Reshaping a minibinder against a Cellulomonas PLAT domain protein

The target is a PLAT domain-containing protein from Cellulomonas, possibly just one domain of it: MTLVVVLVAATSVGCSAHGPTEGSLAVGGGSEFTLCITPHVGEDRALGATYATNEGSSDITITSVELVDATGVEVGDAFAVLDDGSDDGYSVGAPVPPDPEDDAYSVPAWERRVDAEGAVIAPGETWQVIQVVKVTSAADAGFEALRIEYTEDRSTRVAQNTTRMEVEGRGAQCE

The starting design is a 70-residue helical minibinder: RYDRKDKSRGARRLRKFFESQFDVDGMSEDEIDEAFDDAMDEVFDENGLDDDELDSNVPMIQYLLQRLAQ

Folding the sequences together gives this model.
Amino acid sequence: MTLVVVLVAATSVGCSAHGPTEGSLAVGGGSEFTLCITPHVGEDRALGATYATNEGSSDITITSVELVDATGVEVGDAFAVLDDGSDDGYSVGAPVPPDPEDDAYSVPAWERRVDAEGAVIAPGETWQVIQVVKVTSAADAGFEALRIEYTEDRSTRVAQNTTRMEVEGRGAQCE
Amino acid sequence: RYDRKDKSRGARRLRKFFESQFDVDGMSEDEIDEAFDDAMDEVFDENGLDDDELDSNVPMIQYLLQRLAQ
């Protein structure tokens, strides 16, 4: 009267639907964006920006932050700020460090920042990731995306947003 | 499309940002609400955004709101 019937169905042959670099870090936008920036040549500004959410079940550690196809810019430090339930954040385009009189909104986030490289994003957490950028040429400055490399489950992964930056008045998107 | 009834963390953060960057002195809360909602409508319409994209795009929406103020 005991029965245990274990049917092992034939495994279907399938290919992975995604490359080995895809992981659980979700970054920016479902829509294509072009942000038109005032160049502020020579000034350090928070021009690379994304929220990044760990949708997985393991810690993620950011290992680098890069700009894709950047021209006319110098890349500075990158930092990250935990979305801790406050309504604070770093304003995109604000100077780095923020001016306490003119950019007071960004000051709390600035005070809580950590270096982006080595930042640990726990499962379910959202962080704002900022890449400091200095425009060096108002004629052609821009970049196509912010790219984050990270480790998850001892593997290297990549996430990339869909926000392009273009200098105001210089490209077809920002005339 | 912006949902004027959105009470998400992102919408609250954007409202706080709006009040910090725009001249709202002398405005009632209802006037600020309407101005914020109008700005969000314009940003979302011009950029093809839907409200379910709000939370992941807060920094970009903040920048676009600043441009409206200029």

The site combines strands bearing target Phe33, Leu35 and Tyr51, an acidic loop around Asp87, and a helix bearing Tyr105. The binder meets it mainly with helices 1 and 3. All structures and outcomes here are computed, not measured. Each trial modifies the current lead, initially the starting design, and is compared with it.

Q: Binder Lys16 pairs with target Asp88, Met60 rests on target Phe33, Leu35 and Thr163, and Gln62 hydrogen-bonds to target Tyr105. Is K16L+M60V+Q62W likely to hurt the interaction?

A: No, predicted binding stays about the same, though the variant's placement is too uncertain to describe its contacts. The starting design remains the lead.

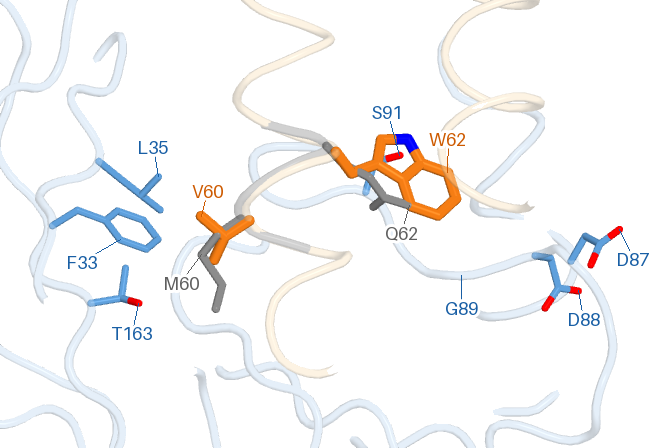
Q62W and M60V near target Phe33, Leu35 and Ser91, with old side chains gray, new ones orange and target residues blue. In every panel, a dashed line is a polar contact in that particular model; a bond that most other predictions lack is treated as absent in the text.

Q: Binder Gln21 has no steady partner, loop residue Leu49 lies against target Phe33, and Gln62 bonds to target Tyr105. After Q21K+L49I+Q62M, does binding go down?

A: No, it is predicted to go up, and all three replacements are kept. Lys21 reaches target Asp103 and the Asp102 backbone, Ile49 stays on Phe33, and Met62 packs against target Ser91 and Tyr105. Both the added charge pairing and the nonpolar packing could contribute.

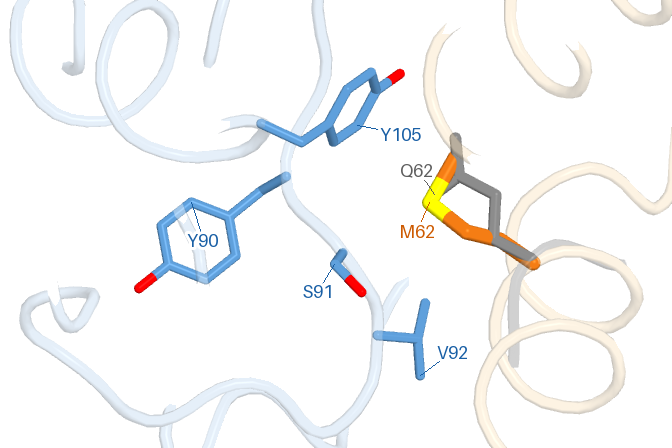
Q62M beside target Ser91 and Tyr105.

Q: Binder Lys16 touches target Asp87, Asp88 and Tyr105, Ser56 grazes target Gly28 and Gly29, and Pro59 sits on target Ala49, Thr50 and Tyr51. What happens in K16R+S56F+P59F?

A: Predicted binding stays put, as does the lead. Arg16 keeps the lysine's partners, Phe56 covers the glycines, and Phe59 holds Tyr51 while shifting toward target Gly89, Val92 and Gln128. The rings seem to fit without net benefit.

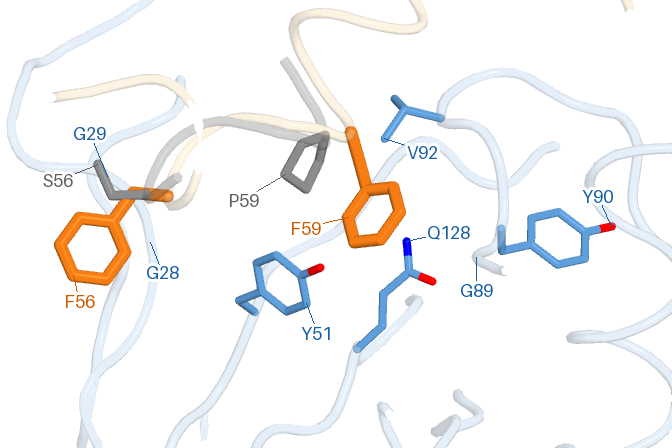
P59F and S56F near target Gly28, Gly29, Tyr51 and Val92.

Q: Binder Phe17 and Met62 both lie on target Ser91 and Tyr105, and Met60 on target Phe33 and Leu35. Is F17W+M60Y+M62R likely to be harmful?

A: Yes, predicted binding falls, and the variant is dropped. No reliable pose emerges, so crowding by the larger side chains is only a guess.

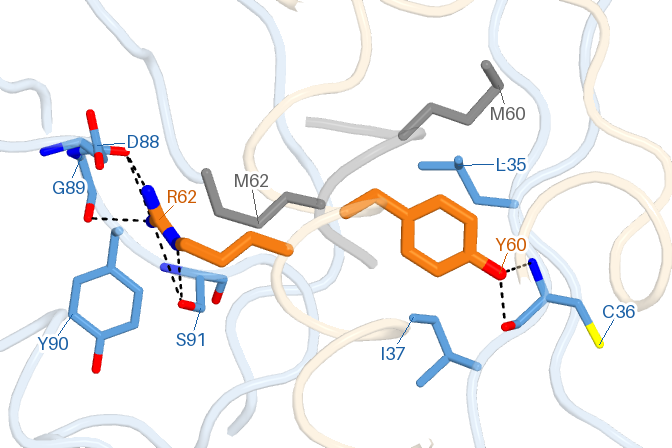
M60Y and M62R near target Leu35, Ile37 and Ser91.

Q: Binder Phe17 packs against target Ser91 and Tyr105, Lys21 engages target Asp102 and Asp103, and Glu53 bonds to target Ser31. Could F17Y+K21P+E53W hurt the interaction?

A: Yes, a large loss is predicted, with no dependable pose, and the lead stands. Proline removes a positive charge and may distort helix 1, but its share of the loss is unknown.

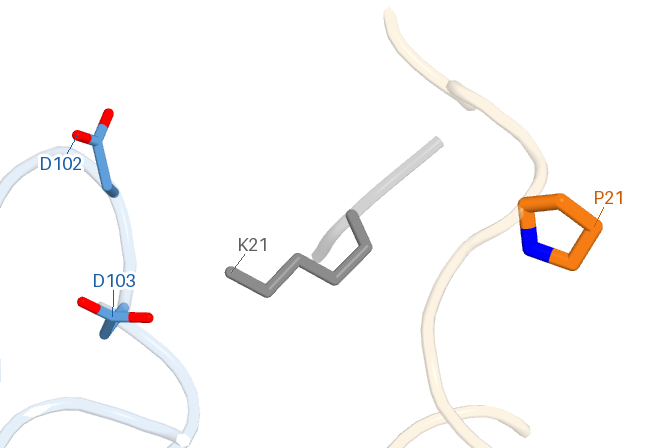
K21P laid onto the earlier design's pose, beside target Asp102 and Asp103.

Q: Binder Arg9 pairs with target Asp83, and Glu53 bonds to target Ser31. Binder Tyr63 nestles among target Leu35, Cys36, Ile37, Val92 and Gly93, bonding to the Cys36 and Thr38 backbone. After R9W+E53Q+Y63D, does binding drop?

A: Yes, steeply in the prediction, and nothing is kept. The variant cannot be placed with confidence. A short, charged aspartate probably suits Tyr63's largely nonpolar niche poorly, though losing Arg9's charge may also matter.

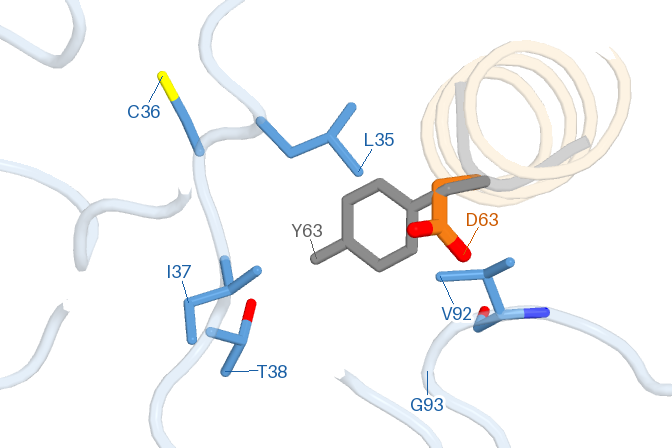
Y63D laid onto the earlier design's pose, among target Leu35, Cys36, Ile37 and Val92.

Q: Binder Met60, on helix 3, leans on target Phe33 and Leu35. What happens to binding with M60E?

A: It is predicted to rise greatly, and this variant becomes the lead. Glu60 keeps that packing and adds a hydrogen bond to target Thr163. Its carbon stem seems to suit the nonpolar surface while its tip finds a polar partner. Elsewhere, binder Lys16 gains a bond to the target Ser86 backbone, while binder Arg13 loses its bonds to target Tyr51 and the Asp88 backbone.

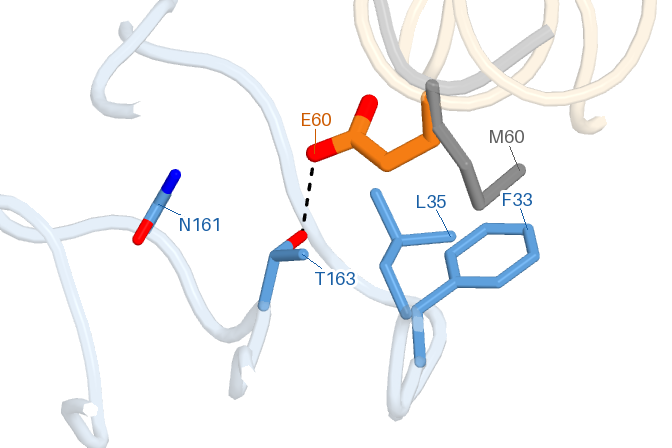
M60E beside target Phe33, Leu35 and Thr163.

Q: Binder Arg13 touches target Tyr51, Asp83 and Asp87, Phe17 covers target Ser91 and Tyr105, and Arg67 binds target Glu168 and the Cys36 backbone. Is R13A+F17V+R67L likely to be harmful?

A: Yes, predicted binding is far weaker, so the lead is unchanged. Ala13 and Leu67 hardly reach the target, Val17 keeps only Tyr105, and binder Tyr63 loses its bond to Cys36. Both helices give up contacts, so no single replacement can be blamed.

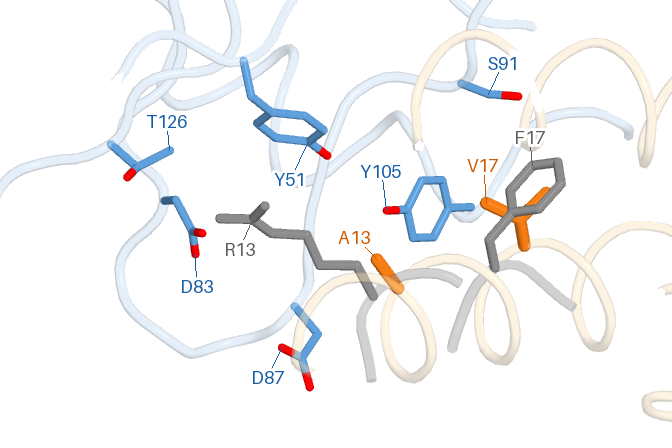
R13A and F17V near target Asp83, Asp87, Ser91 and Tyr105.

Q: Binder Phe17 rests on target Ser91 and Tyr105, Glu53 bonds to target Ser31, and Glu60 spans target Phe33, Leu35 and Thr163. Would F17L+E53D+E60H hurt the interaction?

A: Yes, it likely does, and the lead holds. His60 retains the glutamate's contacts, including the hydrogen bond. However, Leu17 and binder Met62 lose Ser91, Asp53 only brushes Ser31, and binder Tyr63 loses its bond to target Cys36. Shorter reach at 17 and 53 may be responsible.

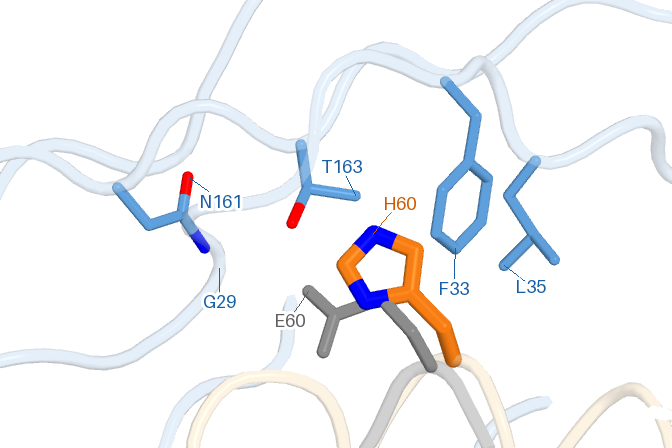
E60H beside target Phe33, Leu35 and Thr163.

Q: Binder Leu64, on helix 3, touches target Leu35. After L64F, does binding go down?

A: No, predicted binding goes up, and Phe64 is carried forward. The ring reaches target Phe33 as well as Leu35, probably covering this hydrophobic patch more fully. Binder Glu60 gives up Leu35, and binder Arg13 regains hydrogen bonds to target Tyr51 and the acidic loop.

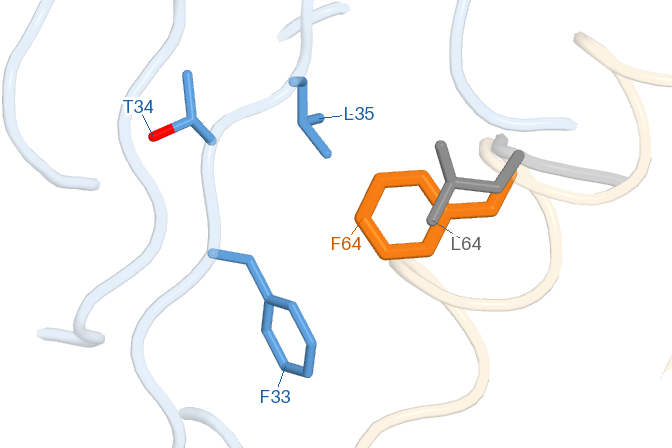
L64F beside target Phe33 and Leu35.

Q: Binder Arg13 now engages target Tyr51, Asp83 and Ser86 through Asp88. Binder Ser28, in a loop, has no steady partner, and Arg67 holds target Cys36 and Glu168. What happens in R13A+S28D+R67K?

A: Predicted binding improves, making this the lead. Ala13 only packs against Asp87, Asp28 stays clear of the target, and Lys67 preserves the arginine's interactions. Binder Lys16 bonds to the Ser86 backbone but leaves target Tyr105. These contacts do not explain the gain. Arg13 does look dispensable, which suggests that the earlier R13A variant suffered from F17V or R67L.

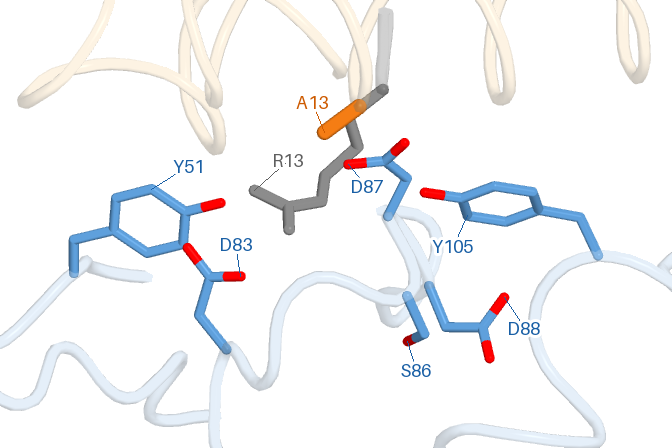
R13A near target Tyr51, Asp83, Asp87 and Asp88.

Q: Binder Phe17, on helix 1, still lies against target Ser91 and Tyr105. Is F17Y alone likely to be harmful?

A: No, it is predicted to be neutral, and Phe17 stays. Tyrosine keeps the packing and bonds to Ser91, perhaps just repaying the cost of taking its hydroxyl out of water. This hints that K21P or E53W drove the earlier loss involving F17Y.

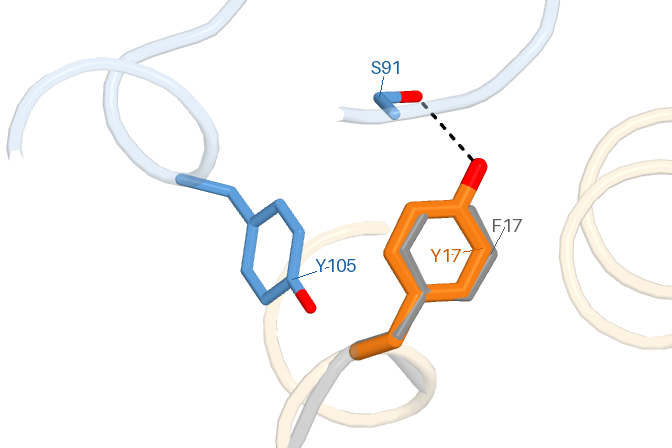
F17Y beside target Ser91 and Tyr105.

Q: Binder Phe17 contacts target Ser91 and Tyr105, Glu60 target Phe33 and Thr163, and Lys67 target Cys36 and Glu168. Is F17L+E60F+K67R likely to hurt the interaction?

A: Yes, predicted binding falls sharply, without a trustworthy pose, and the variant is set aside. Arginine served at 67 in earlier leads, so suspicion falls on losing the ring at 17 or the polar tip at 60.

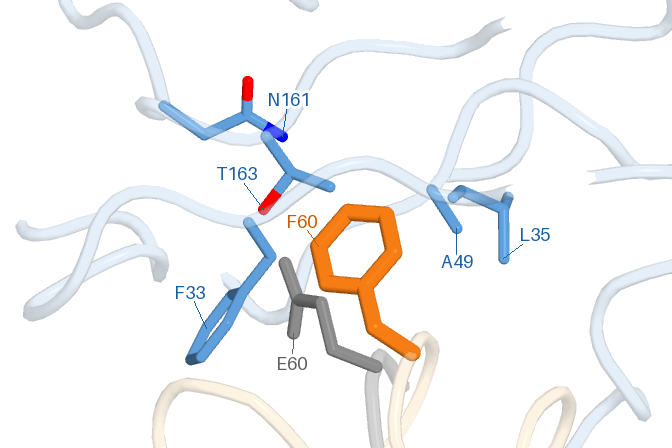
E60F near target Phe33, Leu35 and Thr163.

Q: Binder Pro59, on helix 3, fits against target Ala49, Thr50 and Tyr51. After P59G, does binding decline?

A: Yes, it is predicted to decline greatly, so proline remains. Gly59 merely skims target Tyr51 and Val92, and binder Tyr63 loses target Gly93. Glycine probably leaves a gap and loosens the helix. Since a variant with Phe59 held level, filling this space may matter more than proline itself.

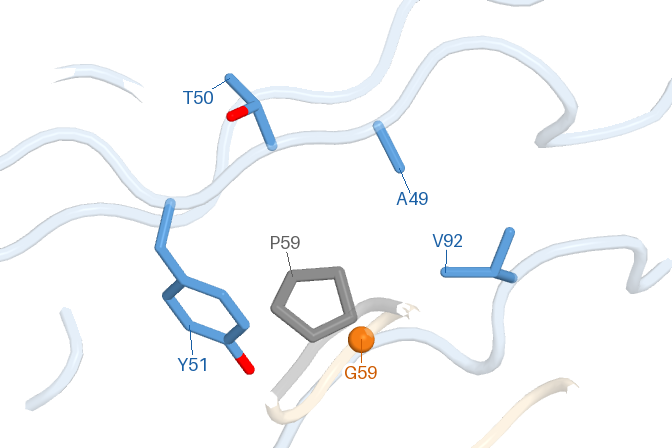
P59G beside target Ala49, Thr50, Tyr51 and Val92.

Q: Binder Lys16 grips target Ser86 through Asp88, Asp55 grazes target Tyr51, and Asn57 touches target Phe33 and bonds to the Gly29 backbone. What happens in K16R+D55T+N57D?

A: Predicted binding plunges, and the lead is retained. Arg16 keeps Asp87 and Asp88 and trades Ser86 for target Tyr105, Thr55 still grazes Tyr51, and Asp57 loses the Gly29 bond. K16R appeared in a neutral variant, so N57D is a plausible cause: it swaps a hydrogen-bond donor for negative charge near an acidic target.

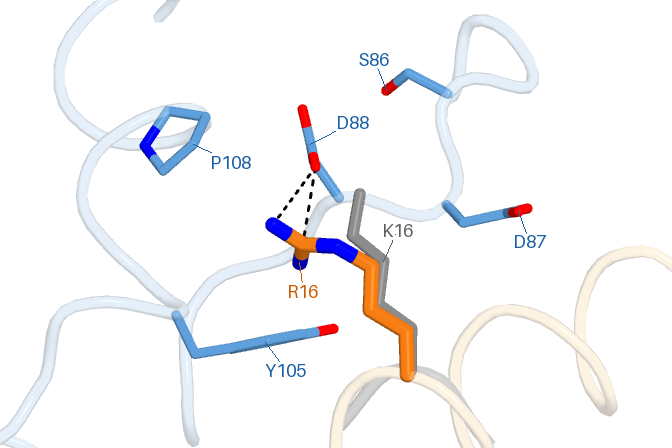
K16R near target Ser86, Asp87, Asp88 and Tyr105.

Q: Binder Ser56 brushes target Gly28, Gly29 and Tyr51, Glu60 contacts target Phe33 and Thr163, and Phe64 covers target Phe33 and Leu35. Is S56A+E60K+F64L likely to be harmful?

A: Yes, a severe loss is predicted, no convincing pose is found, and nothing is adopted. Reversing the charge at 60 and removing the ring at 64 probably undo earlier gains.

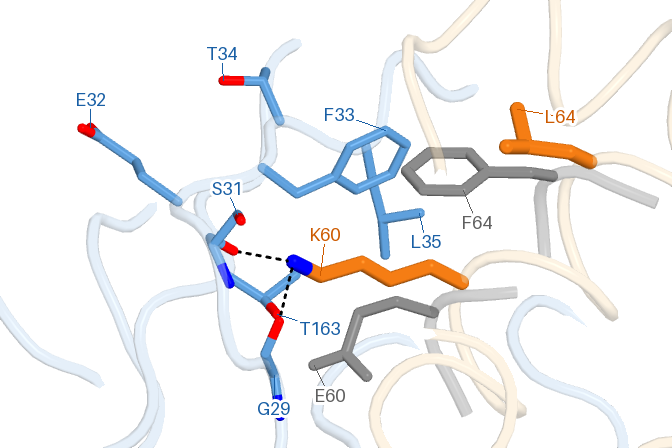
E60K and F64L near target Phe33, Leu35 and Thr163.

The best design overall carries R13A+Q21K+S28D+L49I+M60E+Q62M+L64F+R67K, with a confidently modelled interface and far better predicted binding than the start: RYDRKDKSRGARALRKFFESKFDVDGMDEDEIDEAFDDAMDEVFDENGIDDDELDSNVPEIMYFLQKLAQ

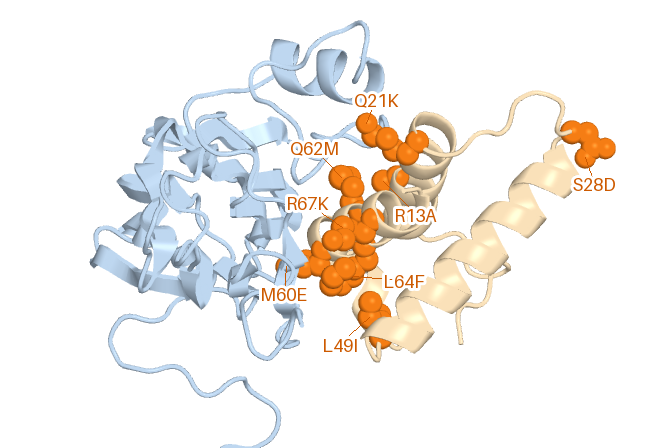
The final complex, with the target pale blue, the binder pale orange and side chains that differ from the start as orange spheres.

What does this target want? The predictions favor close packing from binder helix 3: Pro59 on target Tyr51, Tyr63 among target Leu35, Ile37 and Val92, and Phe64 on target Phe33 and Leu35. Binder position 60 does best as glutamate, packing on Phe33 while bonding to target Thr163. Phenylalanine or tyrosine at binder 17, alongside Met62, suits target Ser91 and Tyr105.

Around this core, the favored design sets positive side chains against acids: binder Arg9, Arg12, Lys16, Lys21 and Lys67 meet target Asp83, Asp87, Asp88, Asp103 and Glu168, respectively. Binder Glu53 and Asn57 supply hydrogen bonds to target Ser31 and Gly29, while position 13 can be small.

The predictions argue most directly against glycine at binder 59. More tentatively, because these replacements came in groups, they discourage aliphatic residues at 17, proline at 21, aspartate at 57 or 63, rings or lysine at 60, and losing the positive charge at 67.